# Reading a binder interface around an exposed phenylalanine

A phenylalanine on an exposed strand is the landmark of this site: a greasy aromatic ring that a binder can cover from several sides. It belongs to a prokaryotic-type class I peptide chain release factor domain from unclassified Lentisphaerota, a family whose members help free finished proteins from the ribosome. The binder is an 83-residue minibinder. Structures and binding outcomes alike are computed by a model from predicted interfaces, not measured.

Target sequence: MKMDKRDEWLKMPDEKFFQSCRLDFFKATGKGGQKRNKTSSAVRLIHQPSDISVTSSNSRSQSQNRSDALRKLKIQIALKFRSDNPLLEINPEMSITNPDYPLWVAHVFDILEISSFQLKDAAPKLGVSTSKLQKLLARDTAIWQEFTRRRGKPSDGDQRAISEEQGS

Starting binder sequence: QDDGELLTEEEIEILVGALWFAEMMDFVDDAMESDDEEELRAASERFQRLKEAFYAFMKEKAKNHTASEVIAEYLRYLRERLQ

This is the structural model for those sequences.
């Protein structure tokens, strides 16, 4: 089933997950169209079964940190794909460093989806307070940016993102 | 020591993946030094072919072997390249 594939990918050890990935090297034409004296090369890591990718415009330190790049790729997969049958009994929180963190993110966003990205509706389903859920989302820039993109403006409950906006 | 225990298929995939990560670092660094689109595109194709060849070779070498035996073979391969 489609839900099984997302979760299967996110459960894989990184070494196995990486076997399905491709690297593409390409010429970056400037970040977001900004002018540069010299264009720089970049690398794209692509998870081929999902066609989800992440990009790095430099350097051996990011290329050498396989776990960080693969974790970022798994987070993007978790944010992109929603389950048609979301799990409603999930761990209410999980450490960012836990290997299952991307899977937890996927499940949290499934609940956010059925709650129309309203924290007041999602938080009870997760068994946490609205304030706790906001903190859990805000600690990770990537998932906070996606949450705010999907939520749009703050609504009932007058809750705002206390930690500023998405950190971009 | 784990010399007498044969690798499972899952262990082979994990071990070969880890060795490929170690093997690919110089390739990625060299490819990223170019700013020519044609060279970068060719490097992408070479990377994929090297990955496929490495996995096919090392997975075959890993069959019916212990982790210690596979690592020893990889280290011998590395020593030959560094000459």
């Amino acid at each position: 089933m489609k839900m099984d594939k997302r979760d299967e990918w996110l459960k894989m050890p990184d070494e196995k997950f990486f076997q399905s990935c491709r690297l593409d090297f390409f010429k970056a034409t400037g970040k977001g169209g900004q002018k540069r004296n010299k264009t720089s090369s970049a690398v794209r890591l692509i998870h081929q079964p999902s066609d989800i990718s992440v990009t790095s415009s430099n350097s051996r330190s990011q290329s050498q940190n396989r776990s960080d790049a693969l974790r970022k790729l798994k987070i993007q997969i978790a944010l992109k794909f929603r389950s048609d049958n979301p799990l409603l009994e999930i761990n209410p929180e999980m450490s960012i460093t836990n290997p299952d963190y991307p899977l937890w993110v996927a499940h949290v966003f499934d609940i956010l989806e059925i709650s129309s990205f309203q924290l007041k509706d999602a938080a009870p389903k997760l068994g946490v307070s609205t304030s706790k859920l906001q903190k859990l989302l805000a600690r990770d820039t990537a998932i906070w940016q996606e949450f705010t993109r999907r939520r749009g403006k703050p609504s009932d409950g007058d809750q705002r993102a206390i930690s500023e906006e998405q950190g971009s | 020591q784990d010399d007498g225990e044969l690798l499972t298929e899952e262990e082979i995939e994990i071990l070969v993946g880890a060795l490929w990560f170690a093997e690919m670092m110089d390739f990625v660094d060299d490819a990223m030094e170019s700013d020519d689109e044609e060279e970068l595109r060719a490097a992408s194709e070479r990377f994929q072919r090297l990955k496929e060849a490495f996995y096919a070779f090392m997975k075959e070498k890993a069959k019916n072997h212990t982790a210690s035996e596979v690592i020893a073979e990889y280290l011998r391969y590395l020593r030959e390249r560094l000459q």

The landmark is the target's Phe25. Around it lie Leu23, Lys27 and Ser41 on strands, Phe18 and Arg66 on helices, and Asn58 in a loop. Binder helices 1 and 2 both face this surface. In the starting design, Phe27, Val28, Ala31 and Met32 from helix 1 and Leu40 and Phe47 from helix 2 all touch Phe25, while the Ser44 side chain hydrogen-bonds to its backbone. This design is the first baseline.

## 1. Positions 32 and 47

The candidate combines methionine 32 to leucine, on helix 1, with phenylalanine 47 to histidine, on helix 2. The pair is predicted to be neutral, so the baseline stays. Leu32 still covers the target's Phe25, Ser41 and Ala42 and adds Asn58, though its backbone bond to Ser41 passes to the binder's Ser34. His47 keeps Leu23 and Phe25. This broad preservation of contacts may be why so little changes.

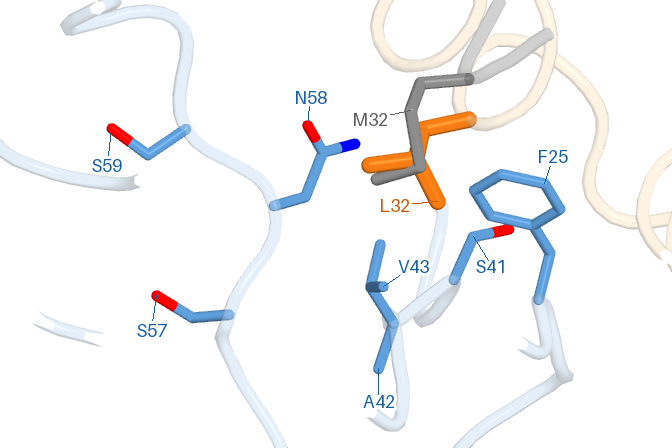
Methionine 32 to leucine, with the old side chain gray, the new one orange and target residues including Phe25, Ser41 and Asn58 blue. Dashes in these pictures mark polar contacts in a single prediction; the text goes by what most predictions agree on, which may be fewer bonds.

## 2. Positions 21, 29, 31 and 40

Three replacements fall on helix 1, phenylalanine 21 to tryptophan, aspartate 29 to glutamine and alanine 31 to leucine; leucine 40 to valine is on helix 2. Together they rank far lower, and the baseline is kept. Trp21 retains Phe18, Arg66 and Leu70, and Gln29 gains a hydrogen bond to Gln62. Val40, however, loses Ser41, and the neighboring Met32 loses Phe25. Valine is smaller than leucine and may cover the strand less well, but four simultaneous changes hide the share of each.

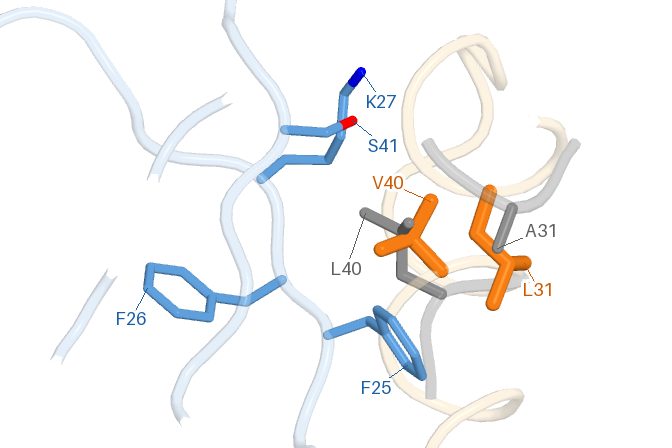
Leucine 40 to valine and alanine 31 to leucine, beside the target's Phe25, Phe26, Lys27 and Ser41.

## 3. Positions 30 and 55

Here aspartate 30 to glutamate, on helix 1, joins tyrosine 55 to histidine, near the end of helix 2. The predicted effect is positive, and this candidate becomes the new baseline. Residue 30 has no lasting target contact in either form. Tyr55 rests on Gln19, whereas His55 only grazes it. Elsewhere, Trp20 gains Gln19, Phe21 gains Glu15 and Met25 gains Phe18, while Phe47 gives up Phe25 and Lys51 its bond to the Gln19 backbone. These mixed shifts don't clearly explain the gain.

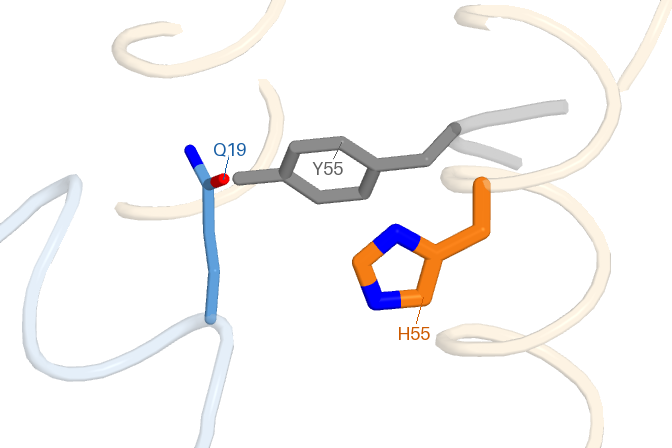
Tyrosine 55 to histidine near the target's Gln19, with the old binder laid onto the new pose.

## 4. Positions 47 and 54

Both replacements lie on helix 2: phenylalanine 47 to leucine and phenylalanine 54 to aspartate. The pair is predicted to be strongly damaging and is not carried forward. In the baseline, Phe47 now covers Phe18, Arg22 and Leu23; Leu47 keeps only Leu23 of these and picks up Phe25. Asp54 loses the contact with Gln19. Each position trades a large aromatic ring for something smaller, a plausible cause, though the two effects can't be separated.

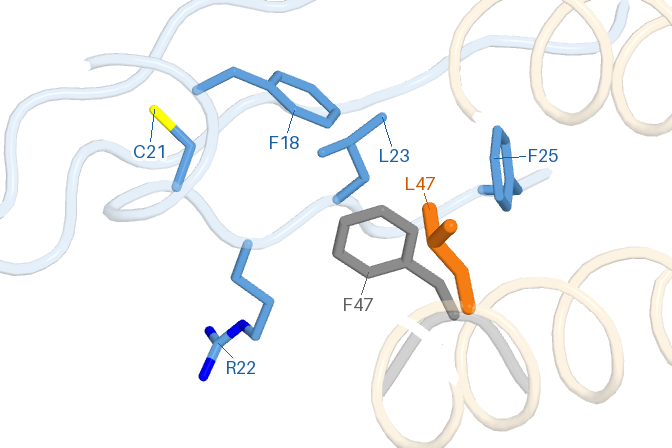
Phenylalanine 47 to leucine, among the target's Phe18, Arg22, Leu23 and Phe25.

## 5. Positions 26, 40, 41 and 55

This candidate brings aspartate 26 to glutamate on helix 1 together with leucine 40 to phenylalanine, arginine 41 to histidine and histidine 55 to phenylalanine on helix 2. It is expected to reduce affinity greatly, and the baseline stands. Leu40 had covered Phe25, Phe26, Lys27 and Ser41; Arg41 and His55 made only glancing contacts, and Asp26 none. The model no longer settles on a reliable placement, so there are no new contacts to read. The bulkier ring at 40 may fit poorly, but that remains a guess.

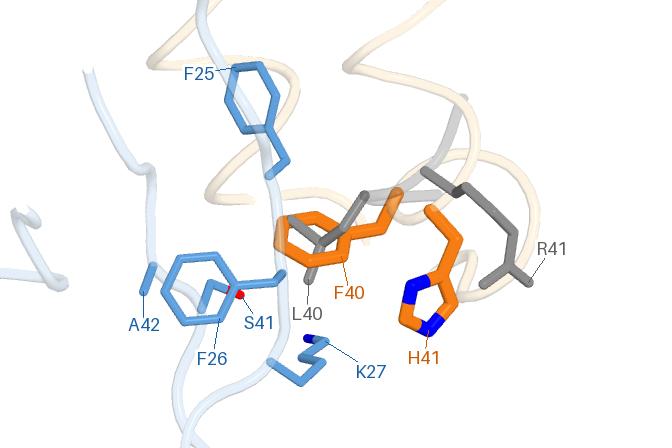
Leucine 40 to phenylalanine and arginine 41 to histidine, near the target's Phe25, Phe26, Lys27 and Ser41.

## 6. Positions 32 and 44

Methionine 32 to valine is paired with serine 44 to alanine, one on each helix. The candidate ranks lower, and the baseline is unchanged. Val32 holds on to Phe25, Ala42, Val43 and Asn58 but loses Ser41, Ser57 and two hydrogen bonds from its backbone, to Ser41 and Asn58. Ala44 loses the side-chain bond to the Phe25 backbone. Alanine has no hydroxyl to make that bond, which probably contributes.

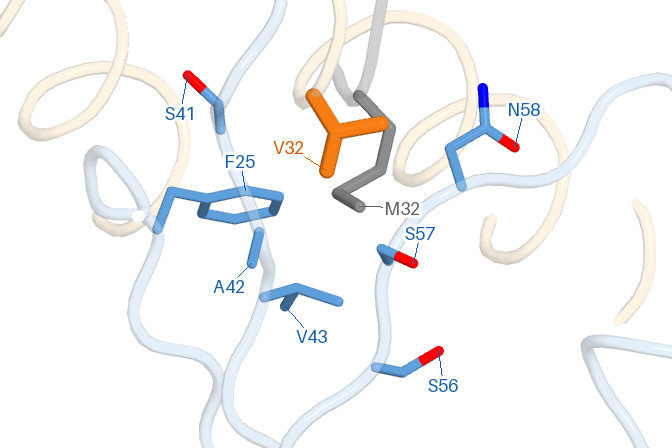
Methionine 32 to valine, beside the target's Phe25, Ser41, Ala42, Val43 and Asn58.

## 7. Positions 18, 31, 35 and 43

The replacements are alanine 18 to serine and alanine 31 to leucine on helix 1, aspartate 35 to leucine in the connecting loop, and alanine 43 to valine on helix 2. Their combined predicted effect is strongly negative, and none is kept. Ala31 and Ala43 both sit against Phe25; Ala18 skirts Glu15, and Asp35 lies near Lys27, Lys38 and Thr39. No dependable pose emerges. Larger side chains at 31 and 43 may crowd the space beside Phe25, though the loop change could matter too.

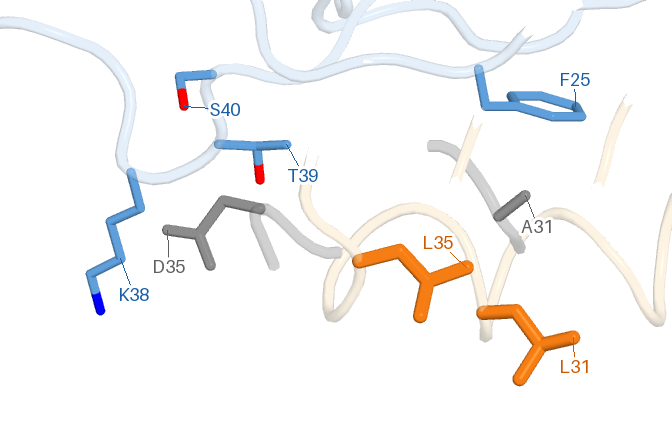
Aspartate 35 to leucine and alanine 31 to leucine near the target's Phe25, Lys38 and Thr39, with the variant laid onto the earlier design's pose.

## 8. Positions 21, 34, 43 and 47

Phenylalanine 21 to tyrosine on helix 1, serine 34 to aspartate in the loop, and alanine 43 to valine and phenylalanine 47 to leucine on helix 2 make up this candidate. It ranks far below the baseline, which remains in place. Phe21 had touched Asp14, Glu15, Phe18 and Leu70, Ala43 had touched Phe25, and Phe47 had covered Phe18, Arg22 and Leu23; Ser34 was peripheral. The binder's position becomes uncertain. Tyrosine's added hydroxyl may suit the nonpolar Phe18 and Leu70 poorly, but no single change can be blamed.

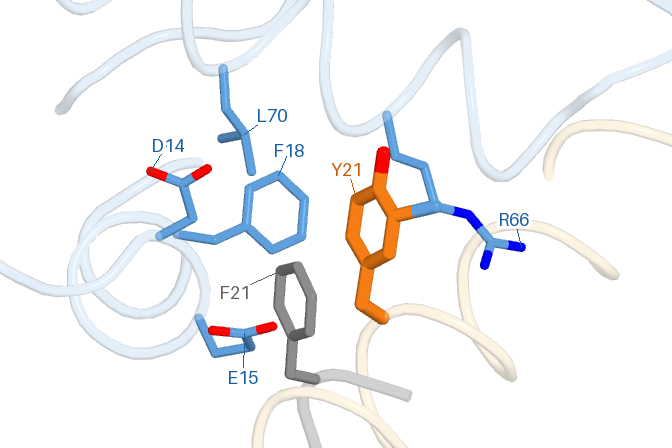
Phenylalanine 21 to tyrosine, among the target's Asp14, Glu15, Phe18 and Leu70.

## 9. Positions 16, 20, 29 and 51

Helix 1 receives valine 16 to leucine, tryptophan 20 to phenylalanine and aspartate 29 to alanine; helix 2 receives lysine 51 to tyrosine. The set is expected to reduce affinity, and the baseline holds. Residue 16 touches nothing lasting in either form, and Phe20 keeps Phe18 and Gln19. Tyr51 keeps its bond to Gln48 but exchanges the Cys21 backbone for that of Gln19. Ala29 loses Gln62 and the salt bridge to Arg66. Losing that charge pairing is a likely contributor.

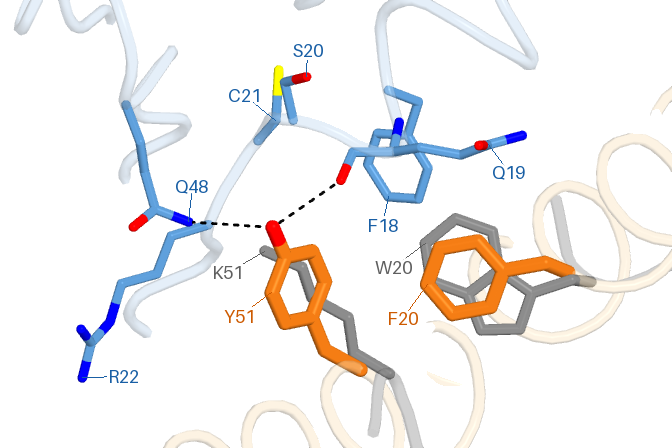
Lysine 51 to tyrosine and tryptophan 20 to phenylalanine, near the target's Phe18, Gln19, Cys21 and Gln48.

## 10. Positions 25, 27, 37 and 47

This candidate carries methionine 25 to leucine and phenylalanine 27 to alanine on helix 1, with glutamate 37 to tyrosine and phenylalanine 47 to histidine on helix 2. It is predicted to be severely damaging and is set aside. Met25 had met Phe18 and Arg66, Phe27 had met Phe25, Glu37 had met Lys27, and Phe47 had spanned Phe18, Arg22 and Leu23. The model finds no trustworthy arrangement for the new side chains. Alanine is much smaller than phenylalanine, so Phe25 may lose cover at 27.

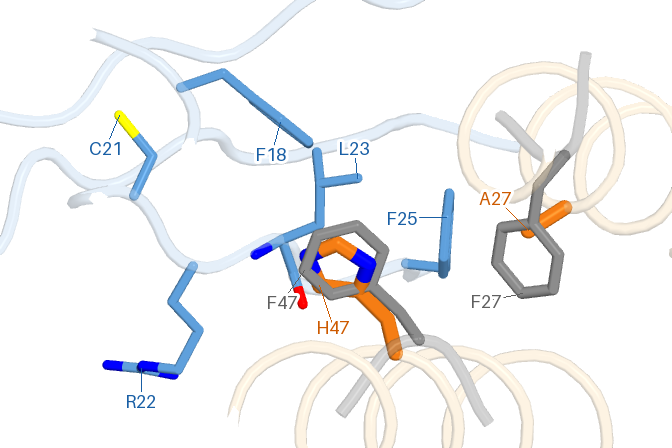
Phenylalanine 47 to histidine and phenylalanine 27 to alanine, near the target's Phe18, Arg22, Leu23 and Phe25.

## 11. Positions 29, 33, 44 and 51

Aspartate 29 to asparagine and glutamate 33 to leucine, on helix 1, come with serine 44 to methionine and lysine 51 to glutamate, on helix 2. The result ranks much lower, leaving the baseline as it was. Before the change, Asp29 pairs with Arg66, Ser44 bonds to the Phe25 backbone, and Lys51 bonds to Gln48 and the Cys21 backbone; Glu33 merely skims Thr39. Afterward the pose is unreliable. Asparagine carries no charge to pair with Arg66, one likely cost among several.

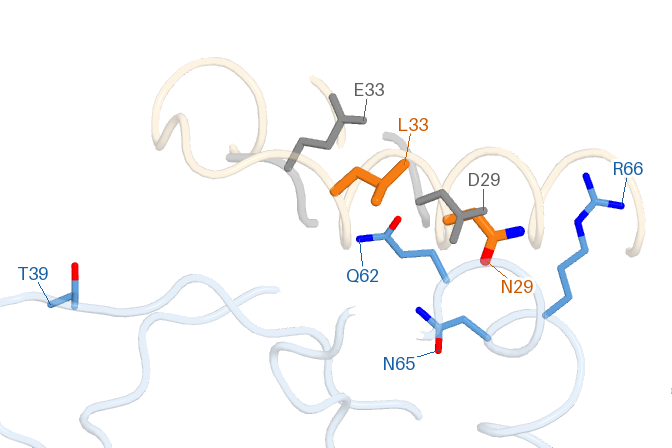
Aspartate 29 to asparagine and glutamate 33 to leucine, near the target's Thr39, Gln62 and Arg66.

## 12. Positions 27, 32, 47 and 51

The replacements are phenylalanine 27 to leucine and methionine 32 to glutamate on helix 1, and phenylalanine 47 to leucine and lysine 51 to arginine on helix 2. A large loss of affinity is predicted, and the baseline is retained. Leu27 no longer reaches Phe25. Glu32 abandons the Phe25, Ala42 and Val43 patch for Gln62, Leu47 touches only Phe25, and Arg51 loses both hydrogen bonds made by Lys51. A charged glutamate is probably a poor match for that nonpolar patch.

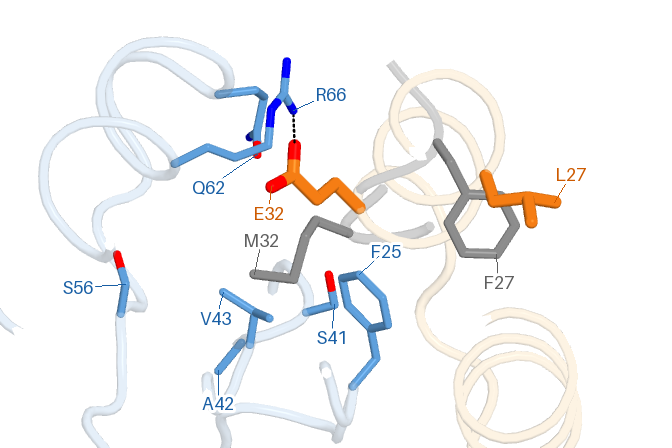
Methionine 32 to glutamate and phenylalanine 27 to leucine, near the target's Phe25, Ala42, Val43 and Gln62.

## 13. Positions 28, 32, 48 and 52

On helix 1, valine 28 becomes alanine and methionine 32 becomes leucine; on helix 2, glutamine 48 becomes tyrosine and glutamate 52 becomes aspartate. This combination is predicted to be advantageous, and all four replacements enter the new baseline. Ala28 still meets Phe25. Leu32 keeps Phe25, Ser41, Ala42, Val43 and a backbone bond to Asn58, though it drops Ser57 and the backbone bond to Ser41. Tyr48 newly covers Arg22, and residue 52 stays clear of the target. The added aromatic surface at 48 may help, but the gain belongs to the set.

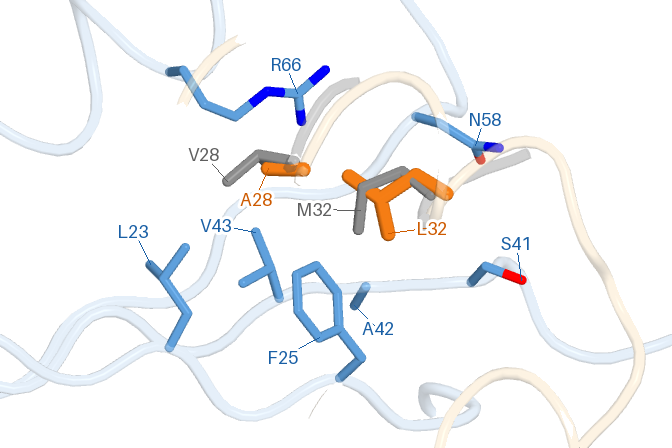
Methionine 32 to leucine and valine 28 to alanine, beside the target's Phe25, Ser41, Ala42, Val43 and Asn58.

## 14. Positions 24, 28, 44 and 48

Methionine 24 to phenylalanine and alanine 28 to isoleucine alter helix 1, while serine 44 to alanine and tyrosine 48 to asparagine alter helix 2. The candidate falls far down the ranking, and the baseline remains. The whole pose shifts. Phe24 keeps Phe18, and Asn48 keeps Arg22 while bonding to the Leu23 backbone. But Ile28 moves from Phe25 to Leu23, Ala44 loses its bond to the Phe25 backbone, and Leu32 lets go of Phe25. Isoleucine's extra bulk may help push the helix away.

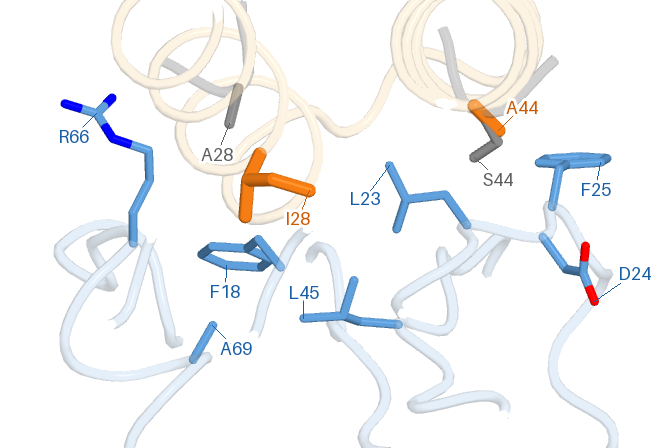
Serine 44 to alanine and alanine 28 to isoleucine near the target's Leu23, Asp24 and Phe25, with the old binder laid onto the new pose.

## 15. Positions 47 and 59

Two helix 2 replacements are tried, phenylalanine 47 to histidine and lysine 59 to arginine. The predicted effect is strongly negative, so neither is adopted. Residue 59 has no lasting target contact before or after. His47 loses Phe18, Arg22 and Leu23 altogether, and two hydrogen bonds elsewhere vanish, from Leu32 to Asn58 and from His55 to the Gln19 backbone. Histidine is more polar than phenylalanine, which may weaken its hold here. In candidate 1 it kept its contacts and was neutral, so the surroundings matter.

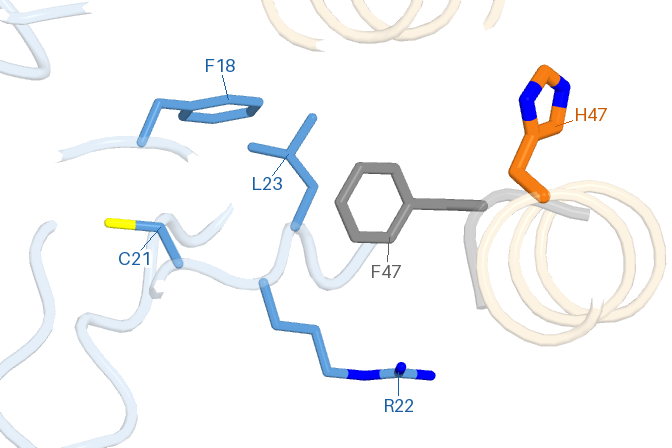
Phenylalanine 47 to histidine, among the target's Phe18, Arg22 and Leu23.

## 16. Positions 27 and 48

Phenylalanine 27 to leucine, on helix 1, is combined with tyrosine 48 to glutamine, on helix 2. The pair ranks lower, and the baseline is not replaced. Leu27 loses Phe25, and Gln48 has only a marginal contact with Arg22, although Lys51 regains its bond to the Cys21 backbone. Both positions give up an aromatic ring, a reasonable but unseparated explanation.

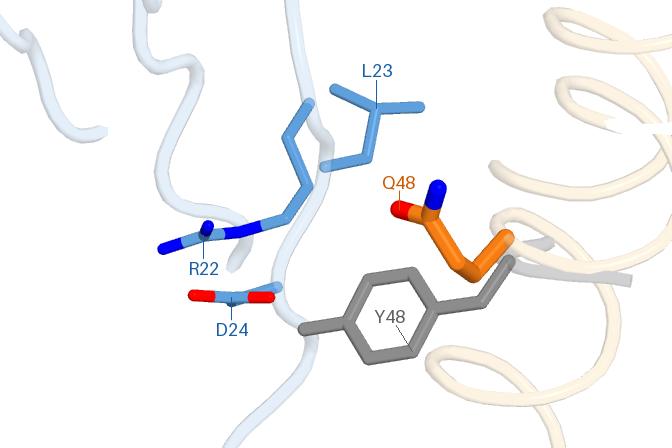
Tyrosine 48 to glutamine, near the target's Arg22, Leu23 and Asp24.

## The best design

The overall best is candidate 13, predicted to rank far above the starting design. It differs by valine 28 to alanine, aspartate 30 to glutamate, methionine 32 to leucine, glutamine 48 to tyrosine, glutamate 52 to aspartate and tyrosine 55 to histidine.

Best binder sequence: QDDGELLTEEEIEILVGALWFAEMMDFADEALESDDEEELRAASERFYRLKDAFHAFMKEKAKNHTASEVIAEYLRYLRERLQ

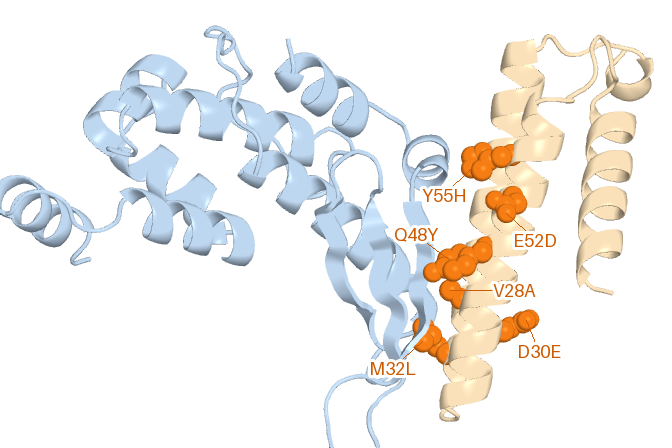
The whole final complex, with the target pale blue, the binder pale orange and the side chains that differ from the start shown as orange spheres.

## What this target wants from a binder

The predictions favor a nonpolar cover over Phe25, built from both helices. Phe27 supplies an aromatic ring, and every smaller replacement there sits in a lower-ranked candidate. Ala31 and Ala43 are best left small, since larger residues appear only in losing sets. Position 28 accepts alanine, while isoleucine accompanies a shifted pose. Leucine suits 40, where valine and phenylalanine both coincide with large losses, and leucine or methionine suits 32, where valine and glutamate do not fare well.

Beside this core, Phe47 covers Phe18, Arg22 and Leu23. Leucine there always accompanies a large loss; histidine is neutral once and strongly unfavorable twice. An aromatic residue at 48 appears useful against Arg22.

Polar positions have specific jobs. Asp29 offers a negative charge to Arg66, Glu37 sits by Lys27, Ser44 reaches the Phe25 backbone, and Lys51 bonds to Gln48. Every replacement tried at these four positions belongs to a lower-ranked candidate.

The predictions therefore advise against bulk at the small alanines, charge at 32, and loss of the rings at 27 and 47. Because replacements always came in groups, these are well-supported suspicions rather than isolated effects.